# Designing a minibinder against a helix and strand of 3-dehydroquinate dehydratase

A tyrosine on a helix is the landmark of this site on 3-dehydroquinate dehydratase from Anaeromyxobacter. Beside that helix runs a strand whose backbone is available for pairing. All structures here are models, and every gain, loss or neutral effect is a computed estimate, not a measurement.

Target sequence: MILLVNGPNLNLLGEREPEIYGSDTLDDVERSVRETCAGYGLEVAAFQSNSEGAILDFLQEHRREAQGVILNPGALTHTSRALPDCLRALPCPTIEVHISNIHAREPWRHESFVAPAAAGQIVGLGVAGYHYAALHLCALLAAHAARKPAARHAPTAPPGAAAGGEPELEPAEAVPVDANARGDYEP

Starting binder, 89 residues: SRRARREVENVLAAIFPDSSEDAAEERIRAGERGENADLGREAERNPELYNTATIRFFFDDGTVVTARFAWPKDGSAPPRLVEFTIEPR

Predicted structure:
Amino acid sequence: MILLVNGPNLNLLGEREPEIYGSDTLDDVERSVRETCAGYGLEVAAFQSNSEGAILDFLQEHRREAQGVILNPGALTHTSRALPDCLRALPCPTIEVHISNIHAREPWRHESFVAPAAAGQIVGLGVAGYHYAALHLCALLAAHAARKPAARHAPTAPPGAAAGGEPELEPAEAVPVDANARGDYEP
Amino acid sequence: SRRARREVENVLAAIFPDSSEDAAEERIRAGERGENADLGREAERNPELYNTATIRFFFDDGTVVTARFAWPKDGSAPPRLVEFTIEPR
């Protein structure tokens, strides 16, 4: 199960500042991530909240089922110390995503409290960044499965998956990561 | 590591839709050589004219892969890889 988590104001995606964030909605993002993950036989649990506490509760509730997290923390990127602690307690990697390039914005947006607890950060690629985060998580999980002696089967790609017939070898390695990413935040 | 590079190649292939394995590998080598570094500097100096993006992936062995992209806001050119580094943390 992949957790797709969006922080404050991301429920307004597609409505505000389309010249910066585009016209895609959060439902469009969720559909794209579900399609990518379905190609690897992975389910998605999606959640958006303006509340830090609700996001923490969602992550903790799913901590045993979570195989990866795609997180756009919104403004919490620059203010929350509770999020990185929560992410470190999860048994799975997190990819931090921002629609805009937070590193090309105001200096206060350059620092992410989440990045040190993340396995990666993708900024400035628009809503496609969520798709790329999903691809990376799927590759990490395939790499982990290939290391296990008892599990030799690659995930079966469903019809319409971009990555048909997977190689049995050389998936990307799993990560926990530590990073000092700096960037501008934008909802 | 070689696995870190390959994993980033998979994501780069999705970003650049004309992607054979050879094309993704050549883009990485070109980025490592700094082939588009002038575009990267121009984009940094002119944020009103260019889009920029960054991917950073962190691996268990302490490896950090960084890929940076730049392209004109006016749509005259597609994204180009302007920096690619693989460094120990």

The binder lays its first helix against target Y132 and H136, while its first strand forms backbone hydrogen bonds with target A119, Q121 and V123. Each trial mutates the best design so far, called the template, and is compared with it. Mutations always refer to the binder.

## The helix face and the paired strand

Q: In trial 1, binder A14, on the first helix, rests against target Y132. If we make A14Y, do we lose predicted affinity?

A: Yes, predicted affinity falls, and the template stays. The new tyrosine lies against target L135 instead of Y132, and the binder shifts. A ring is probably too bulky for a spot where alanine lets the helices sit close.

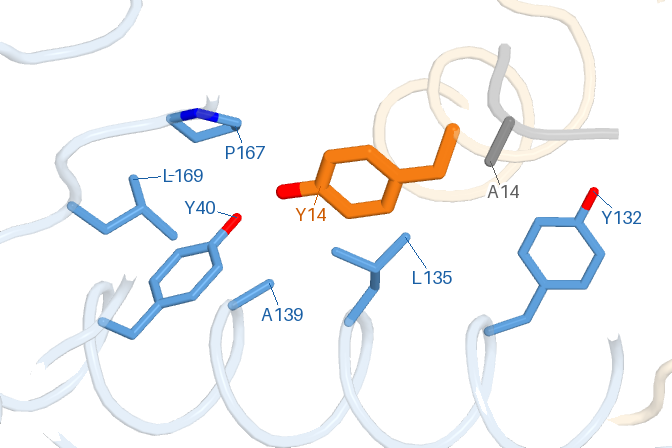
A14Y near target Y132 and L135, with the old side chain gray, the new one orange and target residues blue. Dashes in these pictures mark polar contacts in a single prediction; the text follows the consensus of the predictions, so the two can differ.

Q: Binder R56, on the first strand, pairs its backbone with target Q121. Is modelled binding impaired by R56Q in trial 2?

A: No, it is preserved, and the template is unchanged. Glutamine makes the same backbone hydrogen bond, which suggests that the pairing does not need arginine's positive charge.

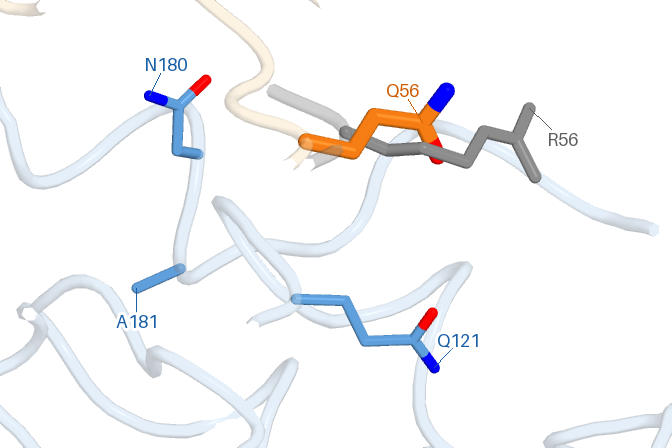
R56Q beside target Q121, N180 and A181.

Q: Further along the strand, binder T54 is hydrogen-bonded through its backbone to target V123. What is the predicted binding outcome of T54V in trial 3?

A: No meaningful shift, so we keep T54 for now. Valine retains the bond and adds side-chain contact with V123. It has threonine's branched shape with a methyl replacing the hydroxyl, which suits a nonpolar neighbour, but alone this brings no clear gain.

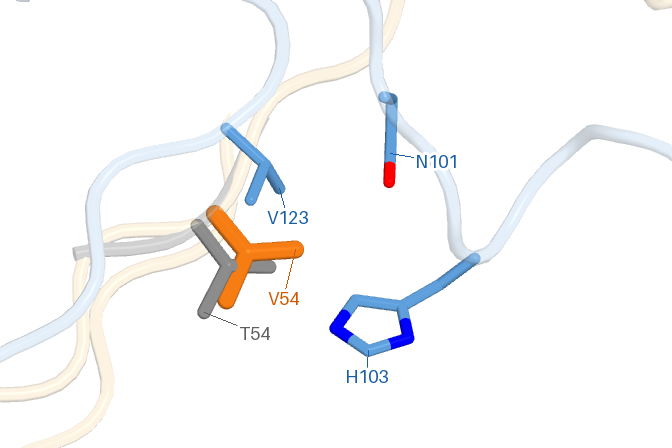
T54V with target N101, H103 and V123.

Q: Trial 4 turns to binder I55, which nestles against target I122 and L125. How does I55L alter the modelled interaction?

A: It is greatly diminished, and the mutation is dropped. Leucine still reaches both residues, but the binder moves and its F57 loses contact with target I122. Isoleucine branches nearer the backbone and favours strands more than leucine does. Shape therefore seems to matter here, even between equally large nonpolar side chains.

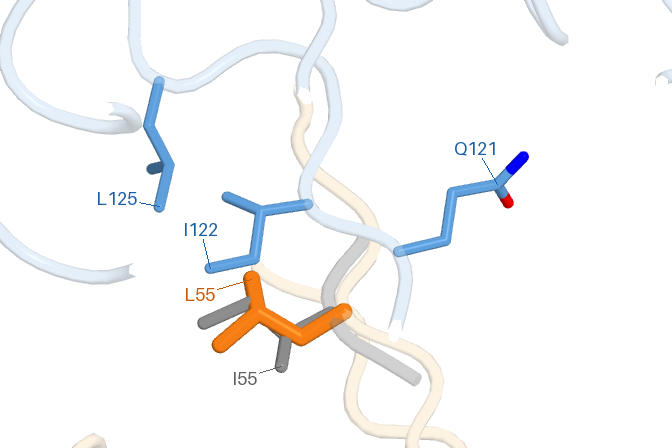
I55L among target Q121, I122 and L125.

## The helix tip and the strand's side chains

Q: Binder R3 touches target E173 and sits close to the like charge of target R147. In trial 5, is R3Q predicted to be favourable or unfavourable for binding?

A: Neither; it looks neutral, and R3 stays. Glutamine only grazes R147 and no longer contacts E173. Relief from repulsion may offset the lost contact, or both may simply count for little.

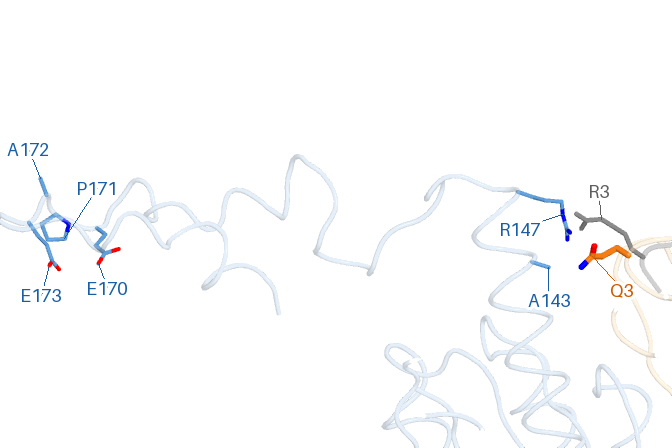
R3Q near target A143, R147 and E173.

Q: Trial 6 combines I15L, R56W and F59E. Binder I15 leans on target Y132, R56 pairs with target Q121, and F59 lies against target H136. Good idea or bad idea for predicted binding?

A: Bad idea; predicted binding drops, and none is kept. Tryptophan holds the backbone pairing, adds another hydrogen bond to Q121 and spreads over target A115, G120 and Q121. However, L15 and E59 make no lasting contact, and binder F58 loses target G120. Giving up nonpolar packing on the target helix plausibly outweighs the additions, though no single mutation can be blamed.

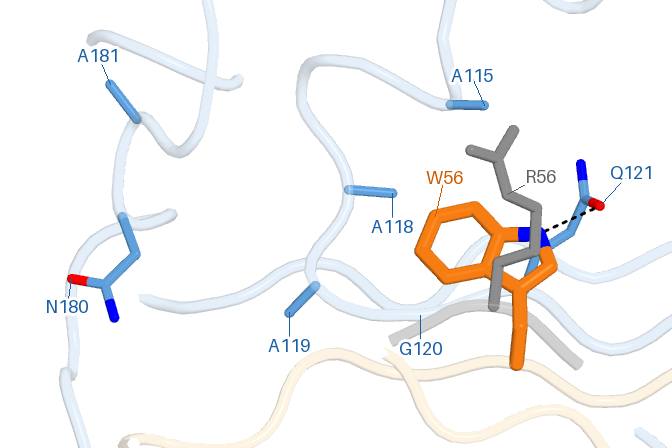
R56W with target A115, G120 and Q121.

Q: Trial 7 returns to binder R56 and its backbone bond to target Q121. If we make R56E, do we lose predicted affinity?

A: Yes, it falls, so the template stands. The backbone bond survives, and the contacts do not explain the loss. Since the similarly sized glutamine was tolerated, the negative charge is the likely problem.

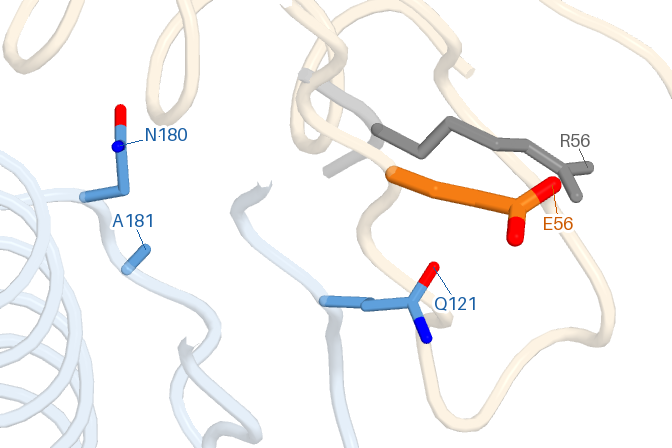
R56E beside target Q121, N180 and A181.

Q: Trial 8 combines N10V, T54V and R56Q. Binder N10 has no lasting target contact, while T54 and R56 pair with target V123 and Q121. Is modelled binding impaired?

A: Not at all; it is enhanced, and all three mutations enter the template. Both backbone bonds persist, V54 adds packing against V123, and V10 makes no consistent contact. The strand mutations were each neutral alone, so the gain may come from N10V or from the combination.

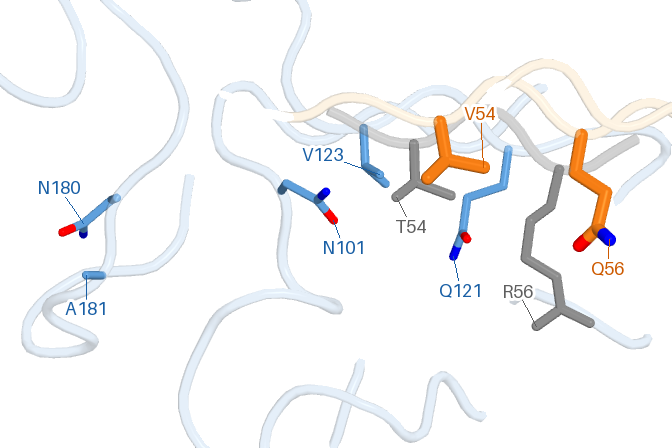
T54V and R56Q with target N101, Q121 and V123.

## Along the helix and into the loops

Q: Binder I15 contacts target Y132, whereas binder loop residues K73 and P78 have no regular partner on the target. What is the predicted binding outcome of I15V, K73R and P78V in trial 9?

A: No meaningful shift, and none is carried forward. Valine at 15 still meets Y132, and the new loop residues stay out of the interface. A smaller side chain with isoleucine's branching appears adequate here, at least in this combination.

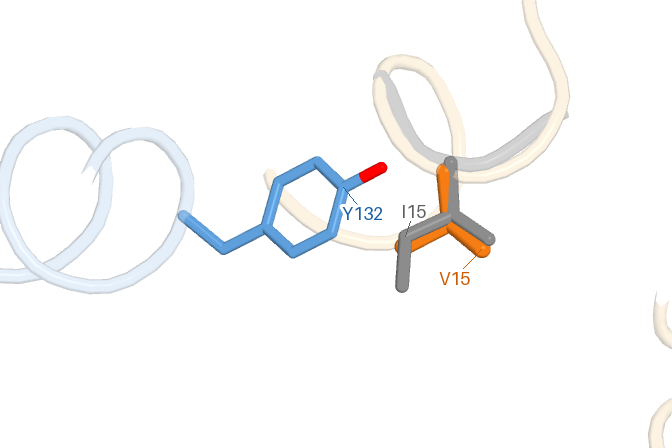
I15V beside target Y132, with the old binder laid onto the new pose.

Q: Trial 10 makes I15L, S20D and V54T. Binder I15 touches target Y132, S20 is a loop residue without stable contact, and V54 both pairs with and presses against target V123. How does the modelled interaction change?

A: It is sharply diminished, and we keep the template. L15 still touches Y132 and D20 has no partner, while T54 keeps only the backbone bond. As the binder shifts, its V11 loses target H136 and its E7 gains a hydrogen bond to that histidine. Lost nonpolar packing on both helix and strand may be responsible. I15L has now appeared in two losing combinations, which raises suspicion without isolating it.

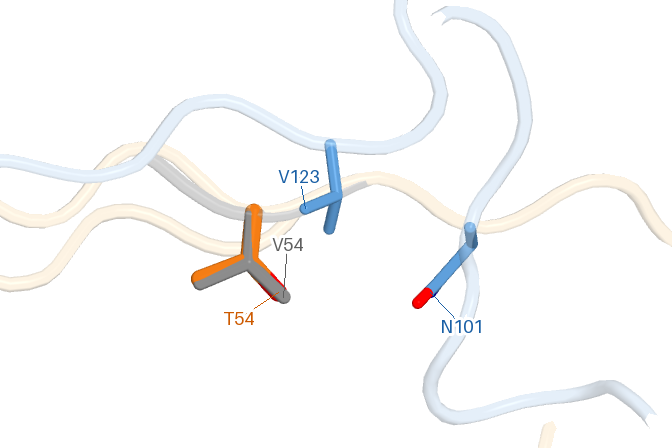
V54T with target N101 and V123.

Q: In the template, binder R3 lies against target R147 despite their like charges, and binder Y50 and N51 make no lasting contact. Are R3E, Y50I and N51F, together in trial 11, predicted to be favourable or unfavourable?

A: Unfavourable, so all are discarded. E3 forms a salt bridge with R147, while I50 and F51 do not engage the target. The contacts leave the loss unexplained; the strand mutations might disturb the binder's own structure. An attractive charge pair does not guarantee a better design.

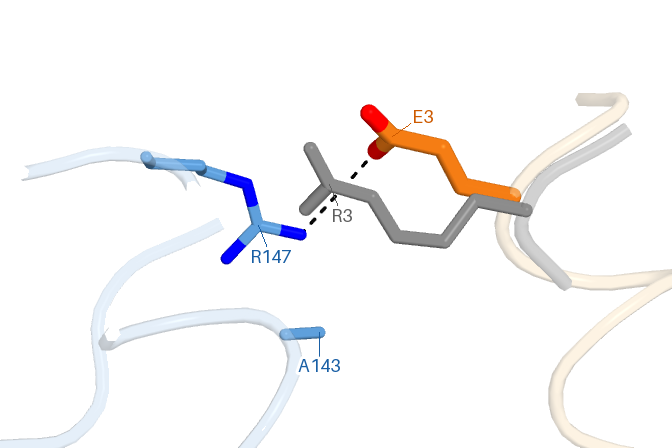
R3E near target A143 and R147.

Q: Binder E7 only brushes target H136, L140 and A143. Is E7L, in trial 12, a good idea or a bad idea for predicted binding?

A: Good idea; predicted affinity rises, and L7 joins the template. Leucine settles onto target A139 and L140, and in the adjusted pose binder F57 also reaches target I95. This nonpolar stretch of helix probably suits leucine better than a carboxylate, which is costly to pull out of water.

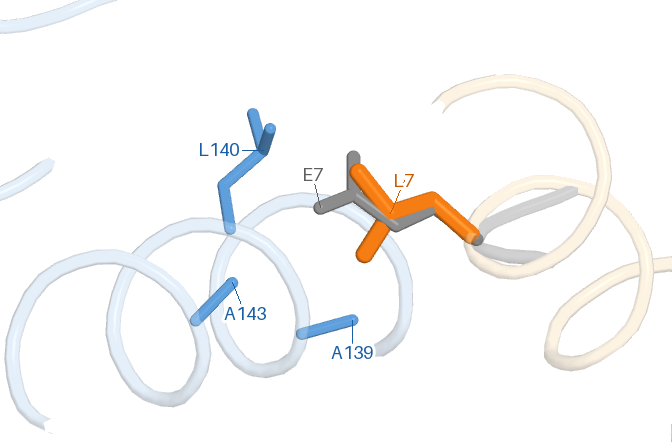
E7L with target A139, L140 and A143, the old binder laid onto the new pose.

Q: Trial 13 revisits binder A14, still against target Y132. If we make A14F, do we lose predicted affinity?

A: Yes, it falls, and alanine stays. Phenylalanine touches both Y132 and target L135 without displacing the binder, yet the added contact does not help. With tyrosine also losing, the likely difficulty is the bulk of the ring and not the hydroxyl.

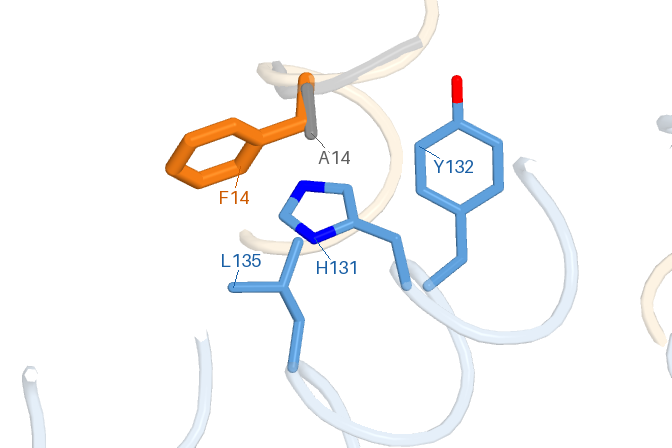
A14F among target H131, Y132 and L135.

## The rim of the interface

Q: Binder R2, at the start of the helix, has no persistent target contact. Is modelled binding impaired by R2N in trial 14?

A: No, it is preserved, and the template keeps R2. Asparagine finds no partner either, as expected for a position outside the interface.

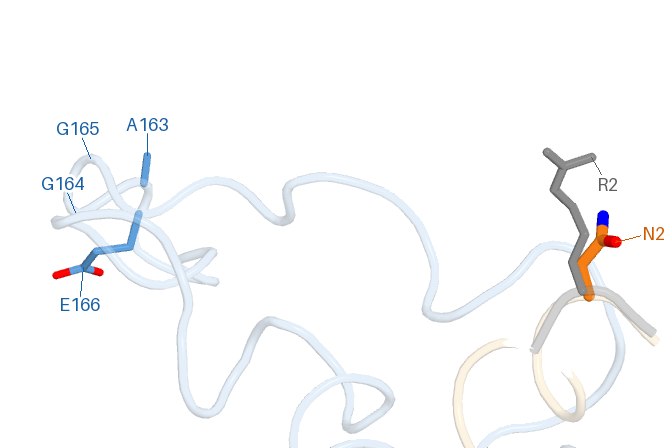
R2N with target A163, G164, G165 and E166.

Q: Binder S19 sits in a loop clear of the target. What is the predicted binding outcome of S19D in trial 15?

A: An improvement, and D19 enters the template. Aspartate makes no lasting contact, so the contacts offer no explanation. The pose does shift, and an indirect effect on the loop's shape or the binder's overall charge is possible.

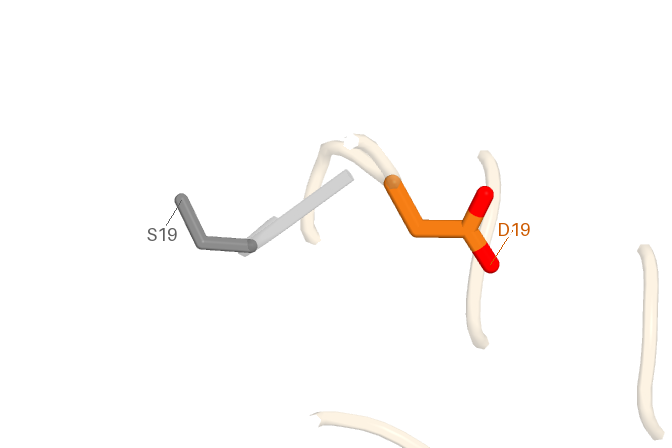
S19D, with the old binder laid onto the new pose and no target residue close enough to draw.

Q: Trial 16 combines R3V, R6A and V10T. Binder R3 is near target R147, R6 has no regular partner, and V10 just skims target A139. How is the modelled interaction altered?

A: It is essentially unaltered, and the template stays. None of the new residues holds a contact with the target. Removing the like-charge pairing again brings no evident gain, and position 10 does not seem to require valine in this setting.

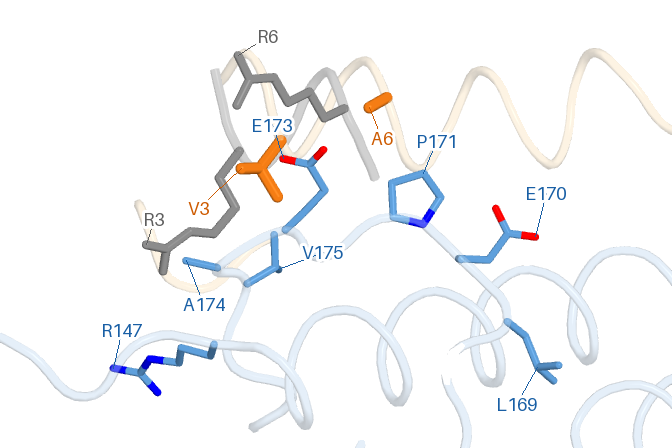
R3V and R6A with target R147, E170 and E173.

Q: In trial 17, binder R3 again starts beside the like charge of target R147. Is R3M predicted to be favourable or unfavourable?

A: Neither; it looks neutral and is not adopted. Methionine lies along R147 without repelling it, but contact at this edge appears to contribute little.

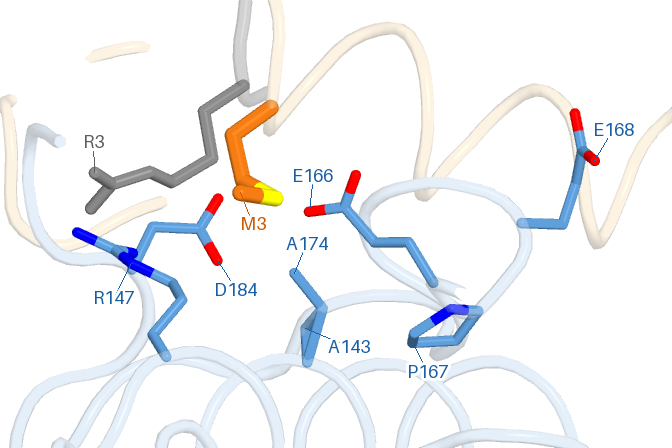
R3M near target A143 and R147.

## The whole interface

The best design is the template from trial 15, carrying E7L, N10V, S19D, T54V and R56Q. It is predicted to bind far better than the starting design, and its interface is modelled with confidence.

Final binder: SRRARRLVEVVLAAIFPDDSEDAAEERIRAGERGENADLGREAERNPELYNTAVIQFFFDDGTVVTARFAWPKDGSAPPRLVEFTIEPR

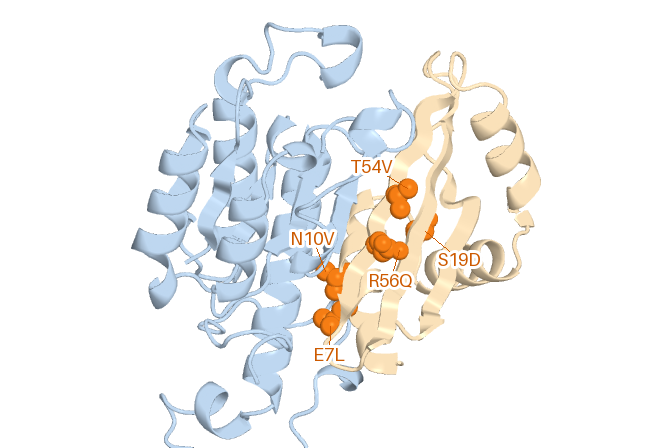
The final complex, with the target pale blue, the binder pale orange and side chains that differ from the start as orange spheres.

On the target helix, the predictions favour nonpolar side chains of fitting size. Binder L7 covers target A139 and L140, V11 meets Y132 and H136, and a small A14 and a branched I15 lie against Y132. Binder F59 adds packing on target H136 and L140.

Along the target strand, the models favour backbone pairing from binder positions 54, 56 and 58 to V123, Q121 and A119, with valine at 54 and uncharged glutamine at 56 in the best combination. Isoleucine at 55, against target I122 and L125, is strongly preferred to leucine. Binder F57 spans target I95, I122 and H136, while W71 covers L125 and T52 hydrogen-bonds to N101, though none of these binder residues was varied.

The predictions argue against aromatic rings at binder position 14, leucine at 55 and glutamate at 56, and less certainly against leucine at 15 or glutamate at 59. They favour aspartate at 19 for unclear reasons and show little reward for tuning position 3 against target R147. Above all, they favour well-fitted nonpolar packing beside an intact strand pairing.